# Designing an antibody against a Calx-beta domain protein

The target is a Calx-beta domain-containing protein from a marine sediment metagenome. Its site combines a strand, whose backbone offers hydrogen bonds, with loops bearing hydrophobic and charged side chains.

Target sequence: MSQTSTEGREVRDVASVPMGLKVAKYTINGGKTRNGDNLFLSDTTVILDGPPLIAGDLILNVVTDCEEVFGDADSGDNTTLNIRFNDGSTQTDIVAATSIGGAPYSTVSRVLSIQDFATAGDWLKLTLPTRVEVVVGNDQNIDDGLMHVYVFYVSPKG

Starting antibody Fv: VH: QVQLQQSGAELVRAGSSVKMSCKASGYTFTNRYINWVKQRPGQGLEWIGYIFPYSGRTSYNEKFKGKTTLTVDRSSSTAYMQLRSLTSEDAAVYFCARDLEIYTDNRLIVFGSWGQGTTLTVSS VL: DIQMTQTTSSLSASLGDRVTISCRASQDIDYLLNWYQQKPDGTVKLLIYYTNFRDSGVPSRFSGSGSGTDYSLTISNLEHEDIATYFCQQSYDYPLTFGGGTKLEIK

Structure prediction before any mutation:
Amino acid sequence: MSQTSTEGREVRDVASVPMGLKVAKYTINGGKTRNGDNLFLSDTTVILDGPPLIAGDLILNVVTDCEEVFGDADSGDNTTLNIRFNDGSTQTDIVAATSIGGAPYSTVSRVLSIQDFATAGDWLKLTLPTRVEVVVGNDQNIDDGLMHVYVFYVSPKG
Amino acid sequence: QVQLQQSGAELVRAGSSVKMSCKASGYTFTNRYINWVKQRPGQGLEWIGYIFPYSGRTSYNEKFKGKTTLTVDRSSSTAYMQLRSLTSEDAAVYFCARDLEIYTDNRLIVFGSWGQGTTLTVSS
Amino acid sequence: DIQMTQTTSSLSASLGDRVTISCRASQDIDYLLNWYQQKPDGTVKLLIYYTNFRDSGVPSRFSGSGSGTDYSLTISNLEHEDIATYFCQQSYDYPLTFGGGTKLEIK
């Protein structure tokens, strides 16, 4: 018991600094907003609403969950969607620019994340406040689809 | 590069109307909100309203409803603001501003690019 | 309407100084707070949005912070080009409203 104050500090440095395991959910609802405007227009970047990701957050995994198949304004389905992290300086793909006629947009499915953030599958440590965004390719407007993006992360600062 | 080029200074009689323009370039005009902001001399900024050029949907500050009409001409990539029944209180600099990005959170409204402003002087 | 208050209307500082400009909302605005710079020639540009995100091309000496009703813009290592009026703006609720501005002068 004579080490309670010193051990308390050392234990508190480790045990009282919470390393919260968290899941942030972002939603891509093609063709509709709360106000009735279609925001997923050709050649547009759309910033997704969701929990803030901050400097020091460690991204462990990302899962895309397509609940409704995506469609564009014509029958071609050639419009691309790029889902990515953006910290204002660097963009890191979650899903590279990919035609909505293909995976992960073309079937109702849960697709495991691409974990190759910057290099060879390392976990991504954020150094700046970071947003999740969708870039709509320069083709057609997106007019259908529903996908959730689940970001699994640890936040040393809470 | 994004540019919003506003029409030149206006001197207009009290009681009349004026229509000023904001010509956009360097991006796809229909894909970003255009907001309008008033600045009276030596005073702060007041939000007037916005227009979404793709749909023509508008939203106005209640203070400016009935005073202000926002329109667009998609073929010329130009937004317009008309002020009617001018009084000395309408004398100001008027800015157009484009949203920085499109956010699914409708509450995140950020004026990313600004026009140079149009000075309105009202004579009696 | 949400009132935005910048109690300091004018601020004087020396080159290289660090200054902090305050902005207070009449209610919690949930980080939905932007900062703009208006140069003496009247031109306006975005500096910071959503409390602490810098716009592209804004120097790292500009930073934003705050929560709830209280927000601030910090300018470190002041340069002559920083002579301007700084406005905060909330987007939590309509109508969008601005602070009264803080004029920064370099002595």

Every structure and binding outcome here comes from computation, not experiment. Numbering is sequential along each chain; antibody residues are marked heavy or light, and unmarked residues belong to the target.

Initially, CDR-H3 pairs with the backbone of I47, CDR-H1 and CDR-H2 meet D37 and L41, and CDR-L2 touches P129. Each variant is built from and compared with the running best.

## The heavy chain around D37

What does heavy F52K do in CDR-H2?

Computed binding goes down sharply. The phenylalanine lies against D37, and the variant has no reliable pose. Lysine could complement the aspartate's charge, but apparently cannot substitute for the ring's packing.

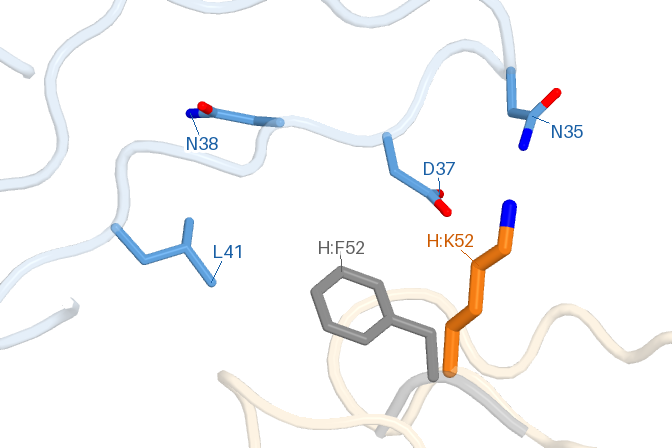
Heavy F52K is overlaid on the earlier pose near D37 and L41, with the old side chain gray, the new one orange and target residues blue. Throughout, dashed lines are the polar contacts of just the one model drawn; the description keeps to bonds found in a majority of the models.

How do heavy Y33A, Y54G and T104E fare together?

Predicted binding is reduced. Originally, heavy Y33 hydrogen-bonds to D37, heavy Y54 meets L41 and N141, and heavy T104 bonds to the I47 and D49 backbones. The variant cannot be placed confidently; lost aromatic surface and an added acid near D49 are both plausible causes.

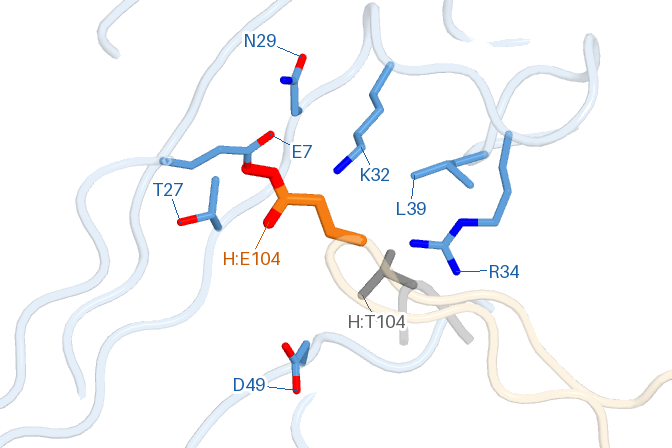
Heavy T104E is shown with K32, R34, L39 and D49.

What follows from heavy R57D and I102Y?

The variant is expected to be a much weaker binder, and its pose is uncertain. Heavy R57 forms a salt bridge with D37, which aspartate would probably repel. Tyrosine may also crowd the space heavy I102 occupies against L39, T44 and V46.

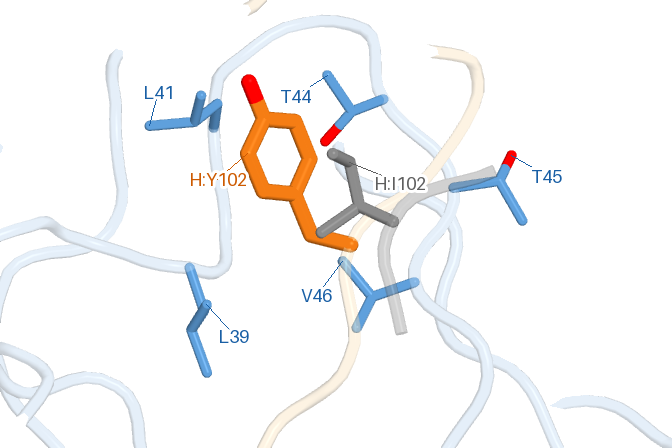
Heavy I102Y appears beside L39, T44 and V46.

What about heavy R57K and I102R with light Y49V?

Computed binding goes down, and no dependable pose emerges. Lysine keeps the charge facing D37, and framework residue light Y49 only grazes R131. Placing arginine against hydrophobic L39 and V46 is therefore a reasonable suspect, though its effect is not isolated.

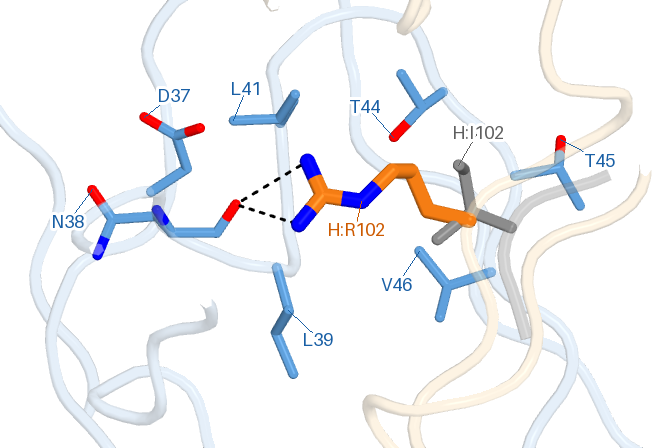
Heavy I102R is drawn with L39, L41, T44 and V46.

## CDR-H3 and the strand around I47

What happens with heavy Y103R alone?

Predicted binding is improved, and this becomes the running best. The tyrosine rests on I47. In a shifted pose, arginine lies along R34, L39, L41 and T44, hydrogen-bonds to the N38 and L39 backbones, and pairs its own backbone with T45 and I47. Heavy I102 gives up L39 and V46. Arginine's long stem and hydrogen-donating tip seem to outweigh the like charge of R34.

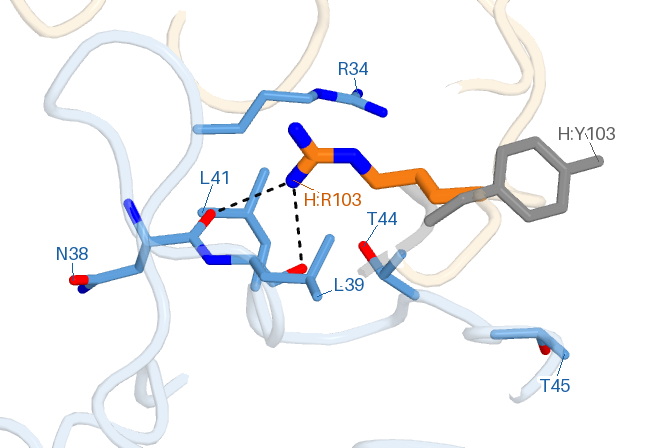
Heavy Y103R is shown near R34, N38 and L39, with the earlier binder overlaid on the new pose.

How does the design respond to heavy I102L and R103D?

Computed binding falls steeply, leaving no trustworthy pose. Leucine preserves the hydrophobic character facing T45 and I47, whereas short, acidic aspartate probably cannot reproduce arginine's packing or its bonds to the N38 and L39 backbones.

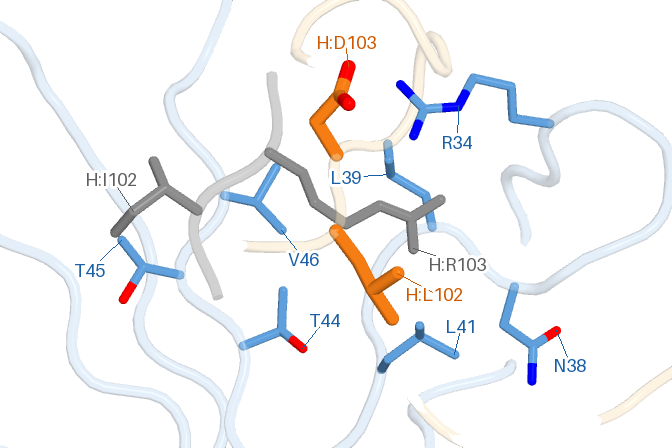
Heavy R103D and I102L are overlaid on the earlier pose near N38, L39 and T45.

What comes of heavy S55R and I102E with light F53W?

They are predicted to impair binding greatly. In the running best, heavy S55 hydrogen-bonds to D37, heavy I102 touches T45 and I47, and light F53 meets D87, G88 and R131. Crowding or a buried charge could be responsible, but the new pose is too uncertain to tell.

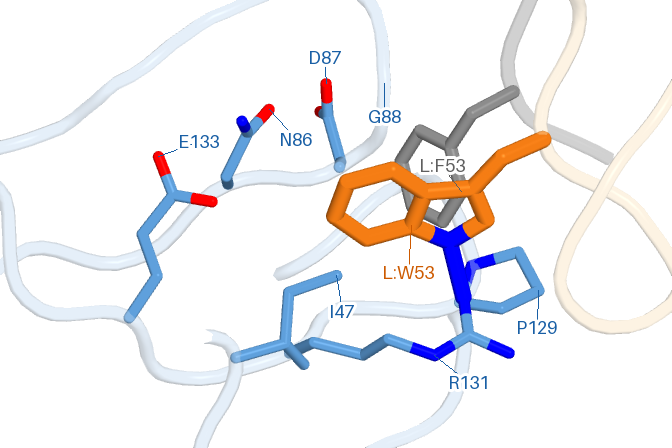
Light F53W appears with D87, G88 and R131.

Where do heavy R32H, F52Y and I102Y lead?

Predicted binding is reduced. The pose shifts, and histidine loses the hydrogen bonds heavy R32 makes to T44 and the D43 backbone. Heavy S55 also releases D37. Heavy Y52 adds a bond to the N38 backbone and heavy Y102 reaches R131, apparently without compensating.

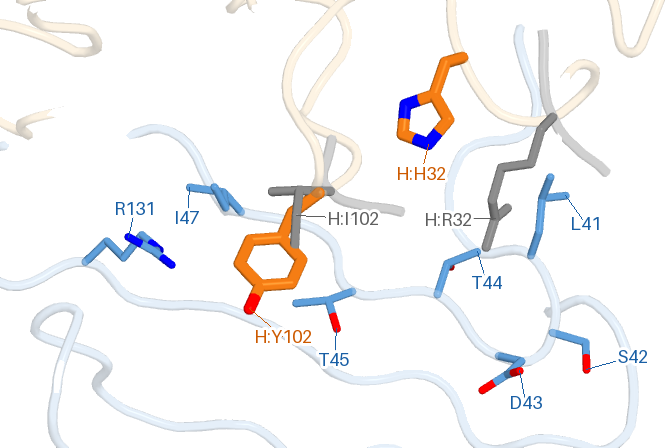
Heavy I102Y and R32H are shown with D43, T44, I47 and R131.

What is the effect of heavy I102L and L108Y with light N52H?

Computed binding goes up substantially, and all three replacements carry forward. In another pose shift, heavy L102 settles against L39, L41 and T44 and takes over backbone pairing with T45 and I47, leaving heavy R103 against I47.

The other two positions previously make only glancing contact. Now heavy Y108 covers I47 and R131, while light H52 touches L128 and P129 and bonds to the P129 backbone. These rings plausibly broaden the interface, but no single replacement can take the credit.

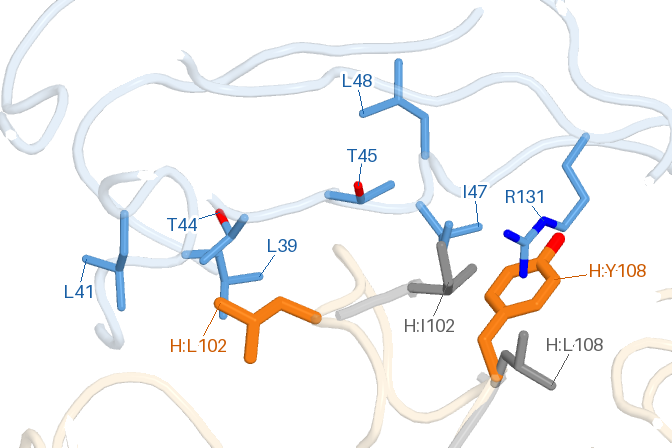
Heavy I102L and L108Y appear near L39, I47 and R131, with the earlier binder overlaid on the new pose.

## CDR-L2 and the surface around R131

What results from heavy Y33F and light F53Y?

Predicted binding is greatly reduced, with no convincing pose. One replacement removes the hydroxyl that bonds to D37; the other adds a hydroxyl to the ring against N86, D87, G88 and R131, where room may be limited. Their effects cannot be separated.

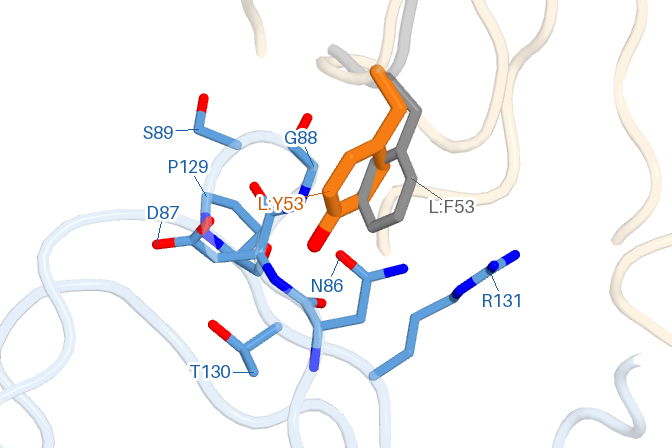
Light F53Y is overlaid on the earlier pose beside N86, D87, G88 and R131.

And light F53S by itself?

This variant is expected to be a far weaker binder. Serine keeps none of the ring's contacts with N86, D87, G88 and R131, and the pose moves. This patch appears to need a broad side chain to cover it.

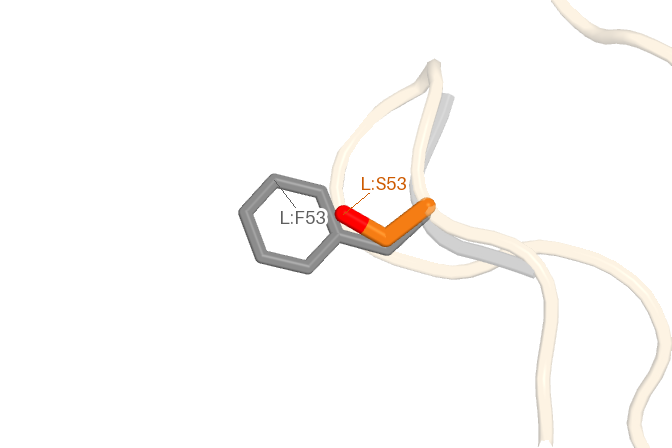
Light F53S is shown with the earlier binder overlaid on the new pose and no target residue near enough to draw.

How do heavy Y54F and L102R combine with light F53H?

Computed binding drops markedly. Heavy F54 loses the tyrosine's contacts with N38 and L41. Heavy R102 retains backbone pairing and L39 but loses L41 and T44. Light H53 keeps the phenylalanine's neighbors and adds a bond to the G88 backbone, so lost heavy-chain packing seems the likelier cause.

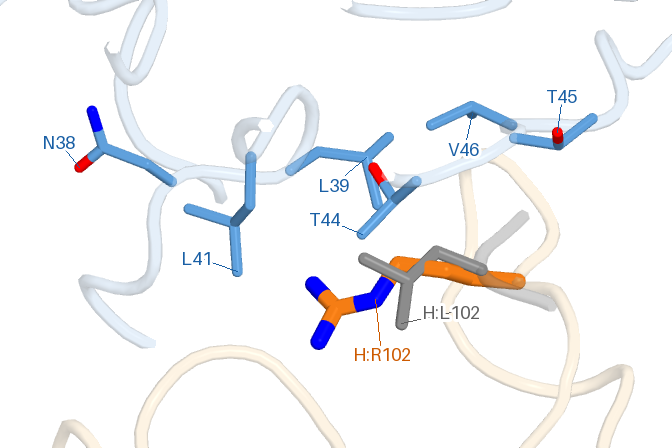
Heavy L102R is drawn with L39, L41 and T44.

What do heavy R103F, light D30N and light Y50R produce?

They are predicted to impair binding severely. The pose shifts, although heavy F103 still touches I47. Light N30 loses P52, and light R50 trades packing against P129 and R131 for a D49 salt bridge and a bond to the G50 backbone. The new polar contacts apparently fail to repay the losses.

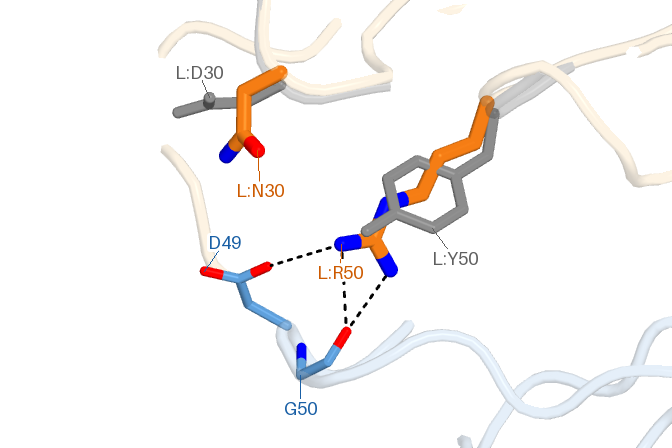
Light Y50R and D30N appear with D49 and G50, the earlier binder overlaid on the new pose.

## The flanks of the central strand

What changes with heavy R32E and E101Y?

Computed binding goes down a long way. Heavy E32 loses the arginine's contact with T44. Heavy Y101 lies against T45 and I47 but cannot make glutamate's salt bridge with R131, suggesting that the original charges suit this surface better.

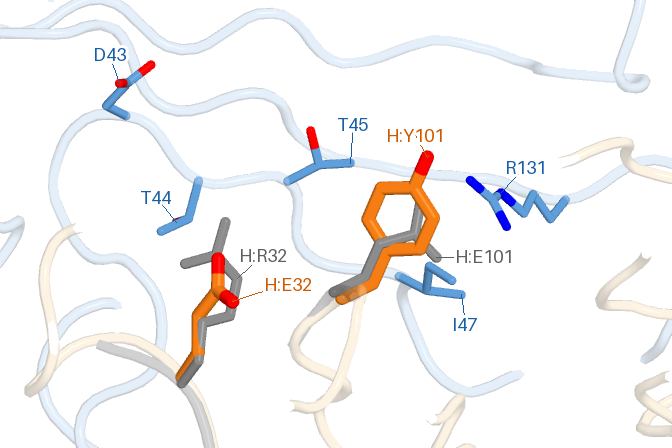
Heavy E101Y and R32E are shown with D43, T44, I47 and R131.

How does heavy F52Y with Y108L compare?

The variant is expected to be a weaker binder. Heavy Y52 keeps D37 and gains L39 and a bond to the N38 backbone, but heavy L108 loses I47 and R131. Heavy L102 also loses its pairing with T45. This fits a useful role for the ring at heavy 108 without proving it.

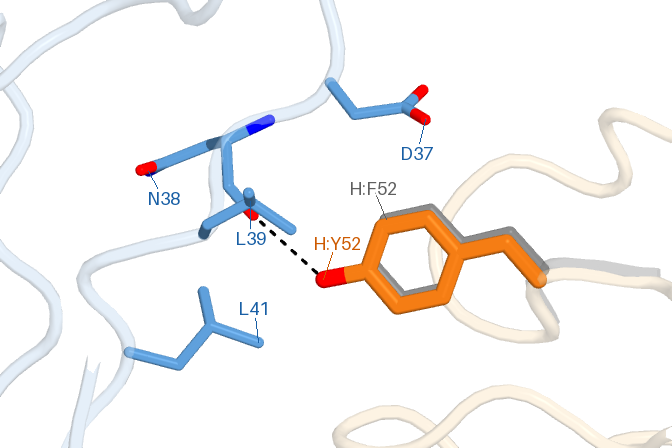
Heavy F52Y appears beside D37, N38 and L39.

What happens when heavy Y33K accompanies light D30E?

Predicted binding is improved, and both replacements are kept. Heavy K33 loses the tyrosine's bond to D37, while light E30 touches P52 as aspartate does, so the direct contacts do not explain the gain. Elsewhere, contacts are both lost and gained, including a restored bond from heavy R32 to T44.

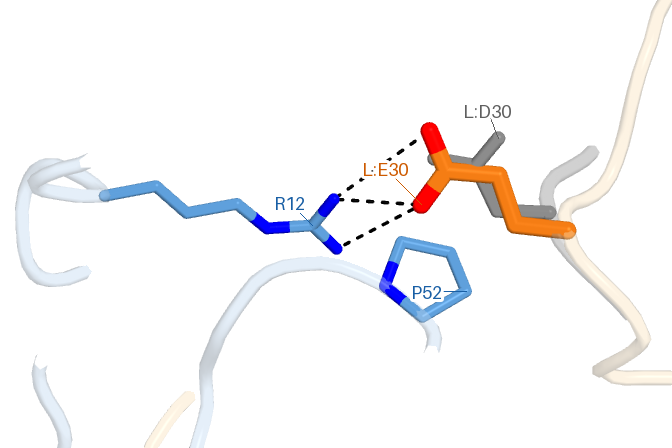
Light D30E is drawn with R12 and P52.

## The whole interface

The overall best carries heavy Y33K, I102L, Y103R and L108Y with light D30E and N52H. It has a confidently modelled interface and is expected to be a much stronger binder than the start.

Final sequence: VH: QVQLQQSGAELVRAGSSVKMSCKASGYTFTNRKINWVKQRPGQGLEWIGYIFPYSGRTSYNEKFKGKTTLTVDRSSSTAYMQLRSLTSEDAAVYFCARDLELRTDNRYIVFGSWGQGTTLTVSS VL: DIQMTQTTSSLSASLGDRVTISCRASQDIEYLLNWYQQKPDGTVKLLIYYTHFRDSGVPSRFSGSGSGTDYSLTISNLEHEDIATYFCQQSYDYPLTFGGGTKLEIK

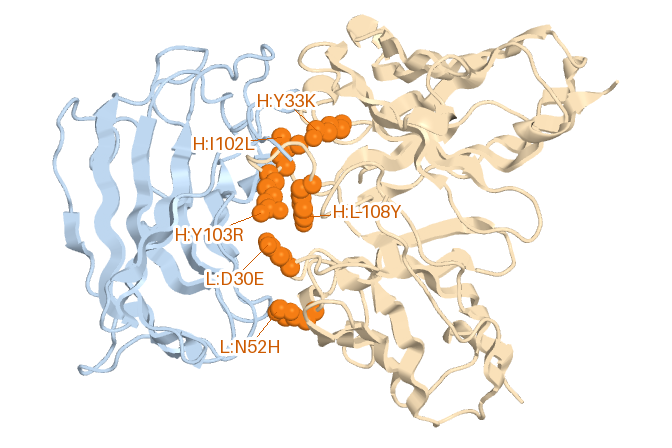
The final complex shows the target in pale blue, the binder in pale orange and side chains changed from the start as orange spheres.

The predictions favor a CDR-H3 that pairs with the T45 and I47 backbones through heavy L102 and T104, with the leucine against L39 and T44. They favor arginine at heavy 103, which ends up in a salt bridge with D49, and an acid at heavy 101 and tyrosine at heavy 108 to engage R131. Rings support both flanks: heavy F52 and Y54 around D37 and L41, and light Y50, H52 and F53 across P129, R131 and N86 to G88.

Single replacements argue most directly against lysine at heavy 52 and serine at light 53. Combined replacements suggest avoiding charge or tyrosine at heavy 102, acids at heavy 32, 57, 103 and 104, and new polar contacts gained at the expense of packing.